# Substitutions in a minibinder against human properdin

Human properdin, the target: MITEGAQAPRLLLPPLLLLLTLPATGSDPVLCFTQYEESSGKCKGLLGGGVSVEDCCLNTAFAYQKRSGGLCQPCRSPRWSLWSTWAPCSVTCSEGSQLRYRRCVGWNGQCSGKVAPGTLEWQLQACEDQQACP

Starting minibinder: HKAMVRILLRTIRILLRAMRAAKSKKTKYMIFGRIRGTAMRIHDIFEEYGSSRELMKTLIDLLKEVDKEKEKVDA

Backbone model:
């Protein structure tokens, strides 16, 4: 007869520690765009901000930026961009080196080599800018 | 912006020394990831503001040493 009367617990509110252990929502809000221009790597067709990446990327044709003017990421599966052109040779005479790069572009996955989206990869190559040194 | 690139290049030098000194492959790979992030920041500055031959050569020389260390870790 005494088993009835357990009070409904008012302890559903977590302590302050629970707030510290809960991460912010899965991602910070982003600027969401309707189009990723593959040729330029730019976001086009701004829809607005205050949206999670997950919500923006429900349409895999969309794209996002974390900050205005920042790196544009398409919502499609990640793949490596084309390599940039080679930068000019590092020296004006004798043997030098030149640099090119590519970037892992996409969302919700990895590029080959288990590389996360947004990550840059580089290559170095020998070059000669001028043969005669003083 | 050249001052910022020089700071980031110094950061890569420090990270490379830390990568060489690290005892585990896991730690070496973590440090490599930070080097990659720092190089990305330098690249973004070069894209927006242009580069100089001096700063580009310094970056390339550092990245050569990073590549050598990465190859050792991968072996």
């Amino acid at each position: 007869m005494i088993t009835e009367g357990a009070q409904a617990p008012r302890l559903l509110l977590p302590p302050l520690l629970l707030l510290l252990t809960l991460p912010a929502t899965g991602s910070d809000p982003v600027l969401c765009f309707t189009q990723y221009e593959e040729s330029s790597g730019k976001c086009k067709g701004l829809l607005g901000g205050g949206v999670s990446v997950e919500d923006c990327c429900l349409n895999t044709a969309f794209a996002y930026q974390k900050r205005s003017g920042g790196l544009c990421q398409p919502c499609r599966s990640p793949r490596w961009s084309l390599w940039s052109t080679w930068a000019p040779c590092s020296v004006t005479c004798s043997e030098g080196s030149q640099l090119r790069y590519r970037r892992c572009v996409g969302w919700n996955g990895q590029c080959s080599g288990k590389v996360a989206p947004g990550t840059l990869e580089w290559q170095l190559q020998a070059c000669e800018d001028q043969q005669a040194c003083p | 912006h050249k001052a910022m690139v020089r700071i980031l290049l110094r950061t890569i030098r420090i990270l490379l020394r830390a990568m060489r000194a690290a005892k585990s492959k896991k730690t070496k790979y973590m440090i490599f990831g930070r080097i990659r992030g720092t190089a990305m920041r330098i690249h973004d500055i070069f894209e927006e503001y242009g580069s100089s031959r001096e700063l580009m050569k310094t970056l390339i020389d550092l990245l050569k040493e990073v590549d050598k260390e990465k190859e050792k870790v991968d072996a």

All structures here were computed rather than measured, as was every verdict on whether a substitution strengthened binding, weakened it or left it alone.

## Step 1: L59A and L63K

Two leucines in binder helix 3 were replaced. L59 grazed target L99, while L63 rested against target L99 and W122.

The pair was predicted to impair binding severely, and the starting design remained the baseline. No reliable bound structure emerged. Burying a charged lysine against hydrophobic side chains was probably costly, although shortening position 59 may also have contributed.

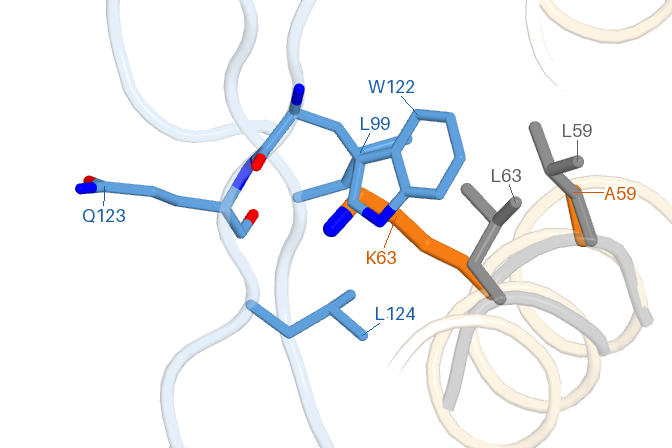
L63K and L59A overlaid on the baseline pose near target L99 and W122, with old side chains gray, new ones orange and target residues blue. These views use one predicted model apiece and draw its polar contacts as dashes; the text counts only contacts that most of the models share.

## Step 2: A39L and R53K

A39 in binder helix 2 lay at the edge of target W122, and R53 in helix 3 hydrogen-bonded to the backbone of target C89.

This variant was predicted to bind more weakly and was dropped. Its placement was uncertain. Leucine may have crowded the tryptophan, or lysine may have failed to reproduce arginine's hydrogen bond.

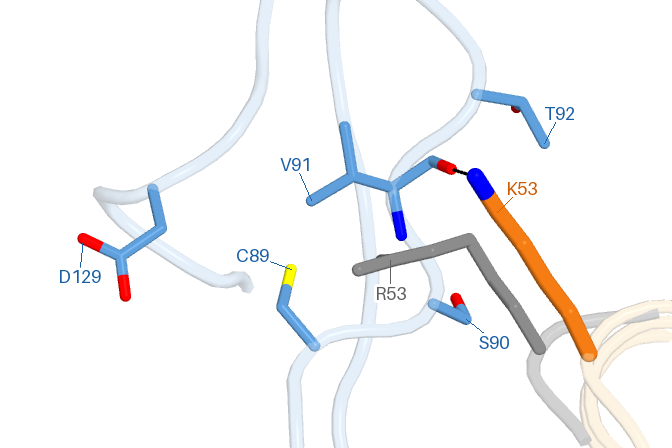
R53K beside target C89, S90 and T92.

## Step 3: M40S

The methionine at position 40, in binder helix 2, lay against target T119 and L120.

Serine was predicted to improve binding, and M40S entered the baseline. It kept contact with target L120 and hydrogen-bonded to that residue's backbone, while binder R36 gained contact with target V115. A smaller side chain probably let the helix settle more comfortably against this strand.

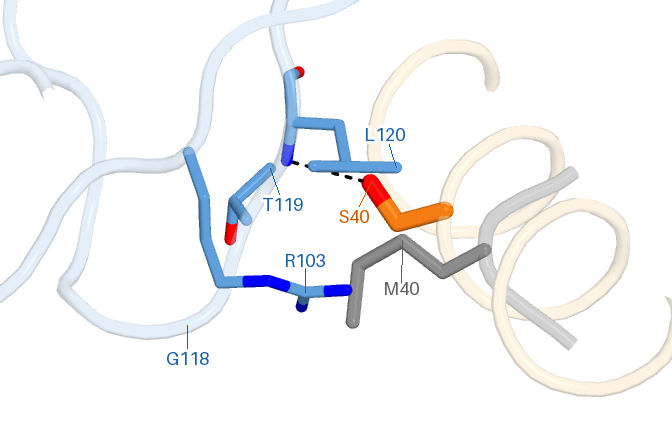
M40S beside target T119 and L120.

## Step 4: R36M

R36, in binder helix 2, stretched across target V115, T119, L120 and W122.

With methionine there, the design was predicted to bind far more weakly, so arginine stayed. The complex could not be modelled with confidence. Methionine offers length but lacks a hydrogen-bond donor at its tip, which may matter beside a strand's exposed backbone.

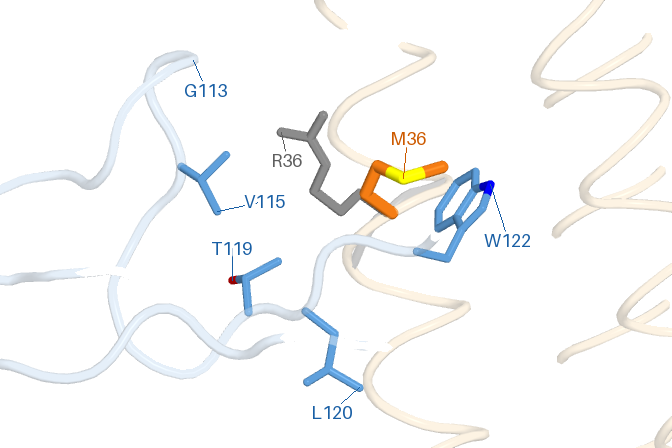
R36M overlaid on the baseline pose near target V115, T119, L120 and W122.

## Step 5: F32W and R36Q

These binder residues sat a turn apart on helix 2. Both touched target W122, and R36 also reached target V115, T119 and L120.

Together the substitutions were predicted to impair binding greatly, and neither was kept. There was no dependable pose to inspect. The larger ring might have crowded target W122, but its effect could not be separated from the glutamine's.

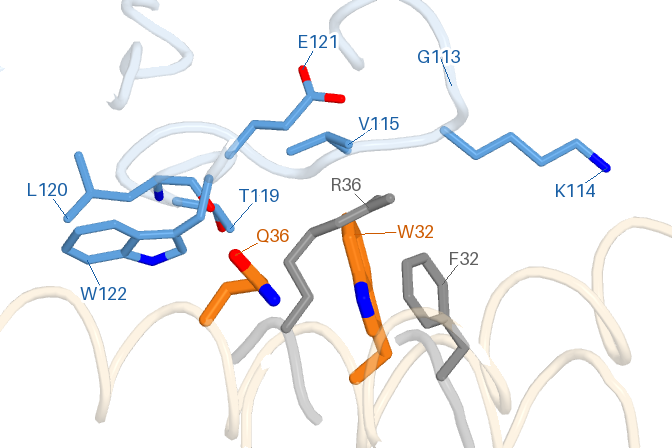
F32W and R36Q near target T119, L120 and W122.

## Step 6: R36N

Asparagine replaced binder R36, which spanned the target surface from V115 to W122.

Much weaker binding was predicted, and the baseline stood. No trustworthy pose was found. Asparagine is polar, but was probably too short to lie along target W122 and reach the neighboring backbone.

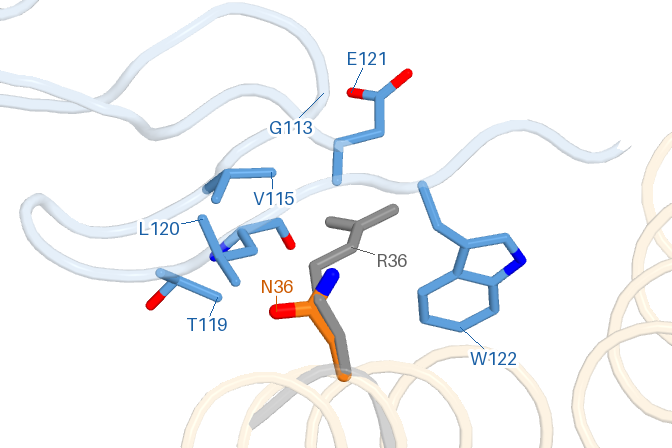
R36N overlaid on the baseline pose near target V115, L120 and W122.

## Step 7: H43L

H43, in binder helix 2, nestled against target Y101 and L120.

The leucine variant was predicted to bind more tightly and became the baseline. L43 kept both partners, whose aromatic and aliphatic surfaces plausibly suited it better than polar histidine. Nearby, binder S40 gained hydrogen bonds to target R103, and binder R36 traded packing against target V115 and L120 for a hydrogen bond to the L120 backbone.

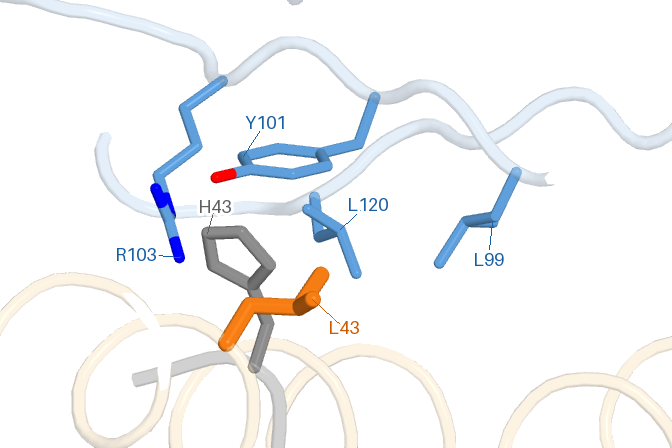
H43L beside target Y101 and L120.

## Step 8: S40A

Binder S40 now hydrogen-bonded to target R103 and touched target L120. Alanine removed its hydroxyl.

Predicted binding hardly moved, and serine was retained. A40 lost the bonds to target R103 but contacted target T119 and L120, while binder R36 regained target V115. This suggested that small size mattered more here than the hydroxyl.

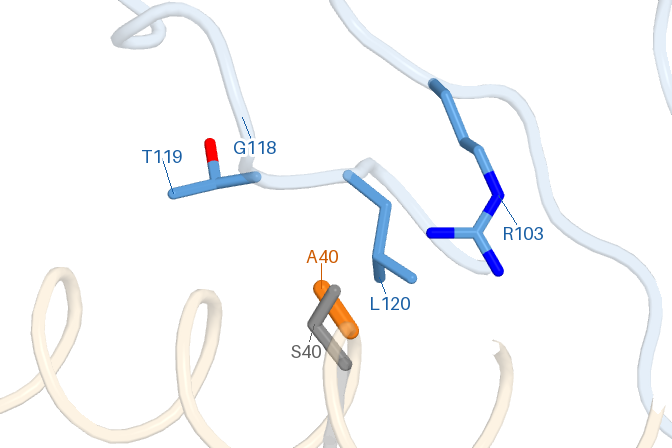
S40A near target R103, T119 and L120.

## Step 9: D67N

D67, in binder helix 3, formed a hydrogen bond with target W122.

Asparagine was predicted to bind about equally well and was not adopted. The bond persisted, presumably because an amide oxygen can also accept from the indole NH, making the negative charge dispensable.

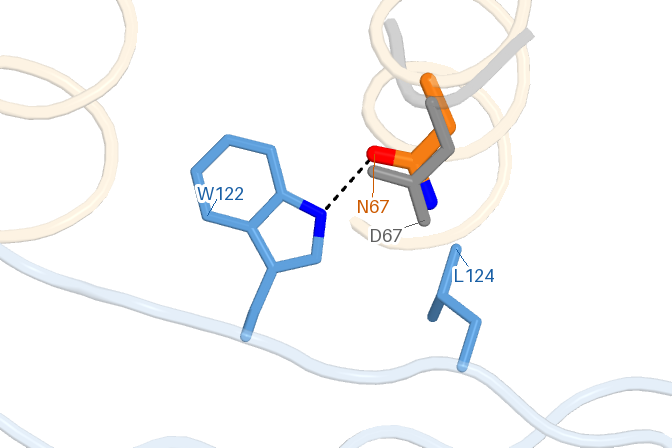
D67N beside target W122 and L124.

## Step 10: E48R

This substitution reversed the charge of a residue in binder helix 2 that only brushed target G69.

It was predicted to leave binding essentially unchanged, so glutamate stayed. Arginine lay against target G69 and hydrogen-bonded to its backbone. Such a loop contact may have earned too little to repay immobilizing a long side chain.

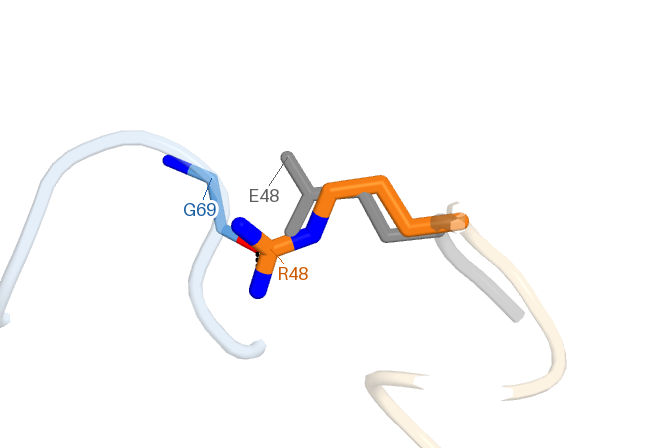
E48R beside target G69.

## Step 11: K64Y and V66Y

In binder helix 3, K64 hydrogen-bonded to target S97 and touched target L124, while V66 met target W122.

The variant was predicted to bind much like the baseline and was set aside. Both tyrosines preserved their predecessors' contacts, and binder L63 gained contact with target L99. However, binder F32 lost target W122, and binder R36 lost target T119 and its bond to the L120 backbone. Gains and losses may have cancelled.

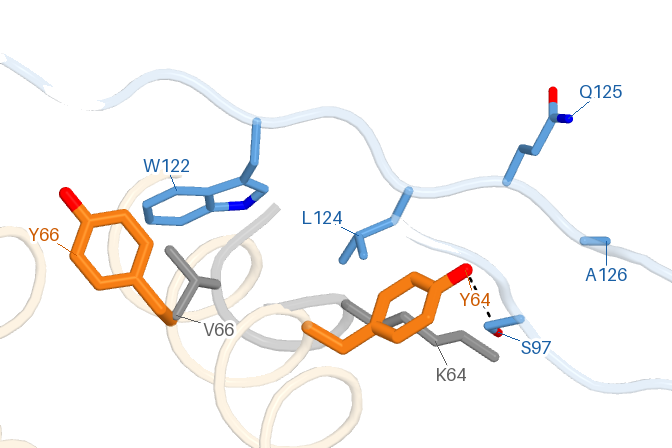
K64Y and V66Y near target S97, W122 and L124.

## Step 12: D44Q and K64L

D44, in binder helix 2, formed a salt bridge with target R103. Binder K64 still engaged target S97 and L124.

The pair was predicted to improve binding, and both were carried forward. Q44 gave up the salt bridge, touched target L71 and hydrogen-bonded to the backbone of target G69. L64 kept only target L124, and binder M56 gained contact with target A87. The new loop contacts or the hydrophobic leucine pairing could have outweighed the lost polar bonds, but neither substitution was tested alone.

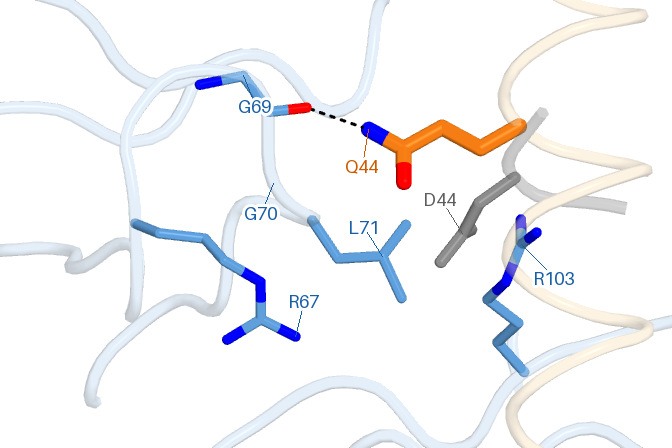
D44Q near target G69, L71 and R103.

## Step 13: S40D and Q44H

Binder S40 engaged target R103 and L120, while binder Q44 reached target G69 and L71.

No appreciable change in binding was predicted, and the baseline was kept. D40 formed a salt bridge with target R103 and still touched L120. H44 contacted target L71 and hydrogen-bonded to R103 instead of G69. One set of polar interactions had apparently replaced another of similar worth.

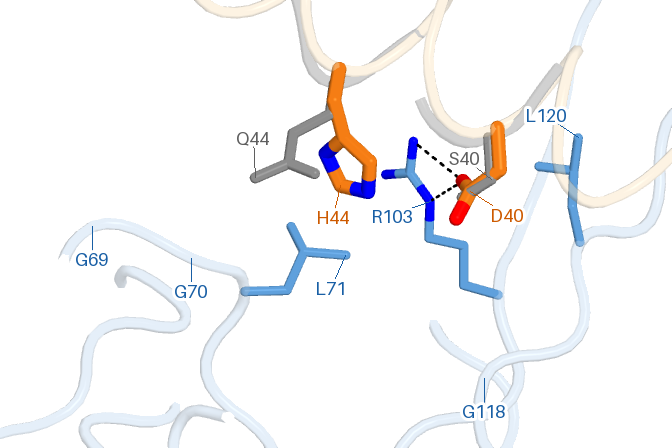
S40D and Q44H near target L71, R103 and L120.

## Step 14: M56Y and K57Y

These neighbors in binder helix 3 faced a target loop, M56 touching target A87 and K57 touching target S90.

The double substitution was predicted to impair binding sharply and was discarded. Both contacts survived, and Y56 added target L99 and a hydrogen bond to the backbone of target P88. On helix 2, however, binder R36 and S40 lost their hydrogen bonds to target L120 and R103. The bulky rings may have shifted the binder, gaining local contacts at the other helix's expense.

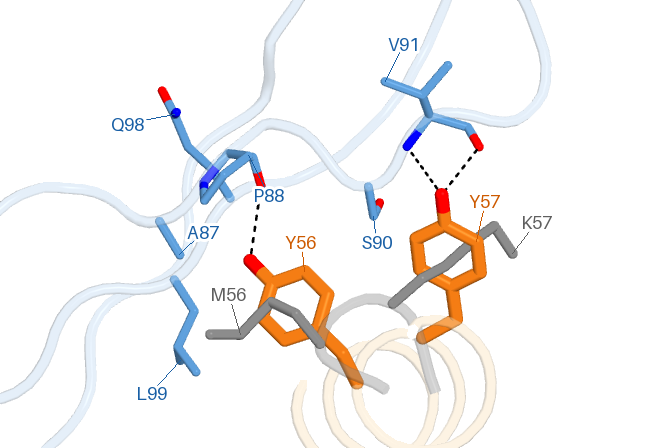
M56Y and K57Y near target A87, P88, S90 and L99.

## Step 15: R36Q and Q44L

Binder R36 lay against target T119 and W122 and hydrogen-bonded to the L120 backbone. Binder Q44 contacted target G69 and L71.

This combination was predicted to bind more tightly and became the baseline. Q36 preserved the backbone bond and the contact with target W122, while L44 rested against target L71 and R103. Glutamine seemingly combined the reach that asparagine lacked with the donor that methionine lacked, and leucine may have suited target L71 and the aliphatic stem of R103.

Neither substitution could be credited alone. The setback with R36Q in step 5 may have reflected F32W or the earlier baseline.

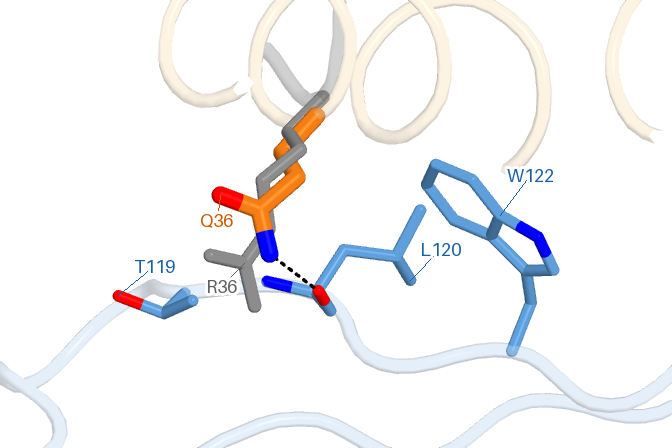
R36Q beside target T119, L120 and W122.

## Step 16: F32L

The ring of binder F32 leaned on target W122.

Leucine was predicted to impair binding, so phenylalanine remained. L32 made no lasting contact with the target, and binder Q36 lost its bond to the target L120 backbone. The aromatic ring probably helped hold this part of helix 2 in place.

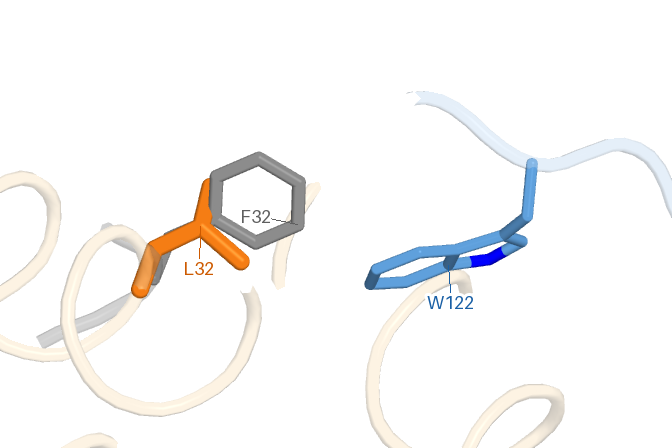
F32L beside target W122.

## What properdin wants from a binder

The best design came from step 15 and carried R36Q, M40S, H43L, D44L and K64L. It was predicted to bind far more tightly than the start, with a confidently modelled interface.

Final sequence: HKAMVRILLRTIRILLRAMRAAKSKKTKYMIFGRIQGTASRILLIFEEYGSSRELMKTLIDLLLEVDKEKEKVDA

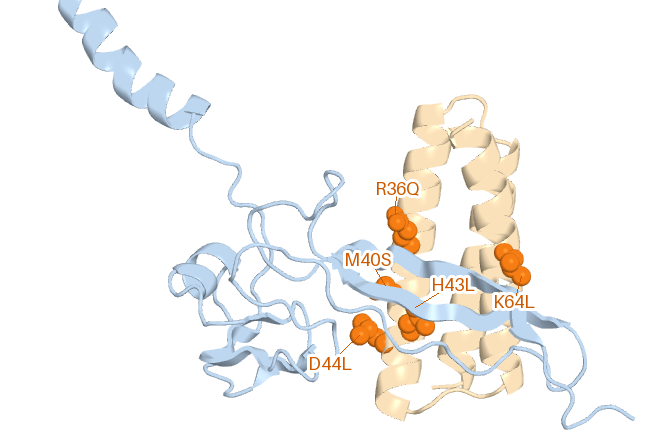
The final complex, with properdin pale blue, the binder pale orange and side chains that differ from the start as orange spheres.

The predictions favored hydrophobic coverage of the target's strands by two helices. Binder F32, L63 and V66 surrounded target W122, with phenylalanine preferred to leucine at 32 and either aspartate or asparagine supplying a hydrogen bond from 67. Binder L43 covered target Y101 and L120, binder L44 met target L71 and R103, and binder I60 and L64 together covered target L99 and L124.

Among the polar binder positions, the predictions favored a long hydrogen-bond donor at 36 and a small residue at 40. Binder E47, never varied, bonded to target Y101 and R103.

They disfavored methionine or asparagine at 36, along with the pairs L59A with L63K, A39L with R53K, F32W with R36Q, and M56Y with K57Y. Extra contacts with the target's loops did not reliably improve predicted binding, and were best avoided where they cost helix 2 its hydrogen bonds.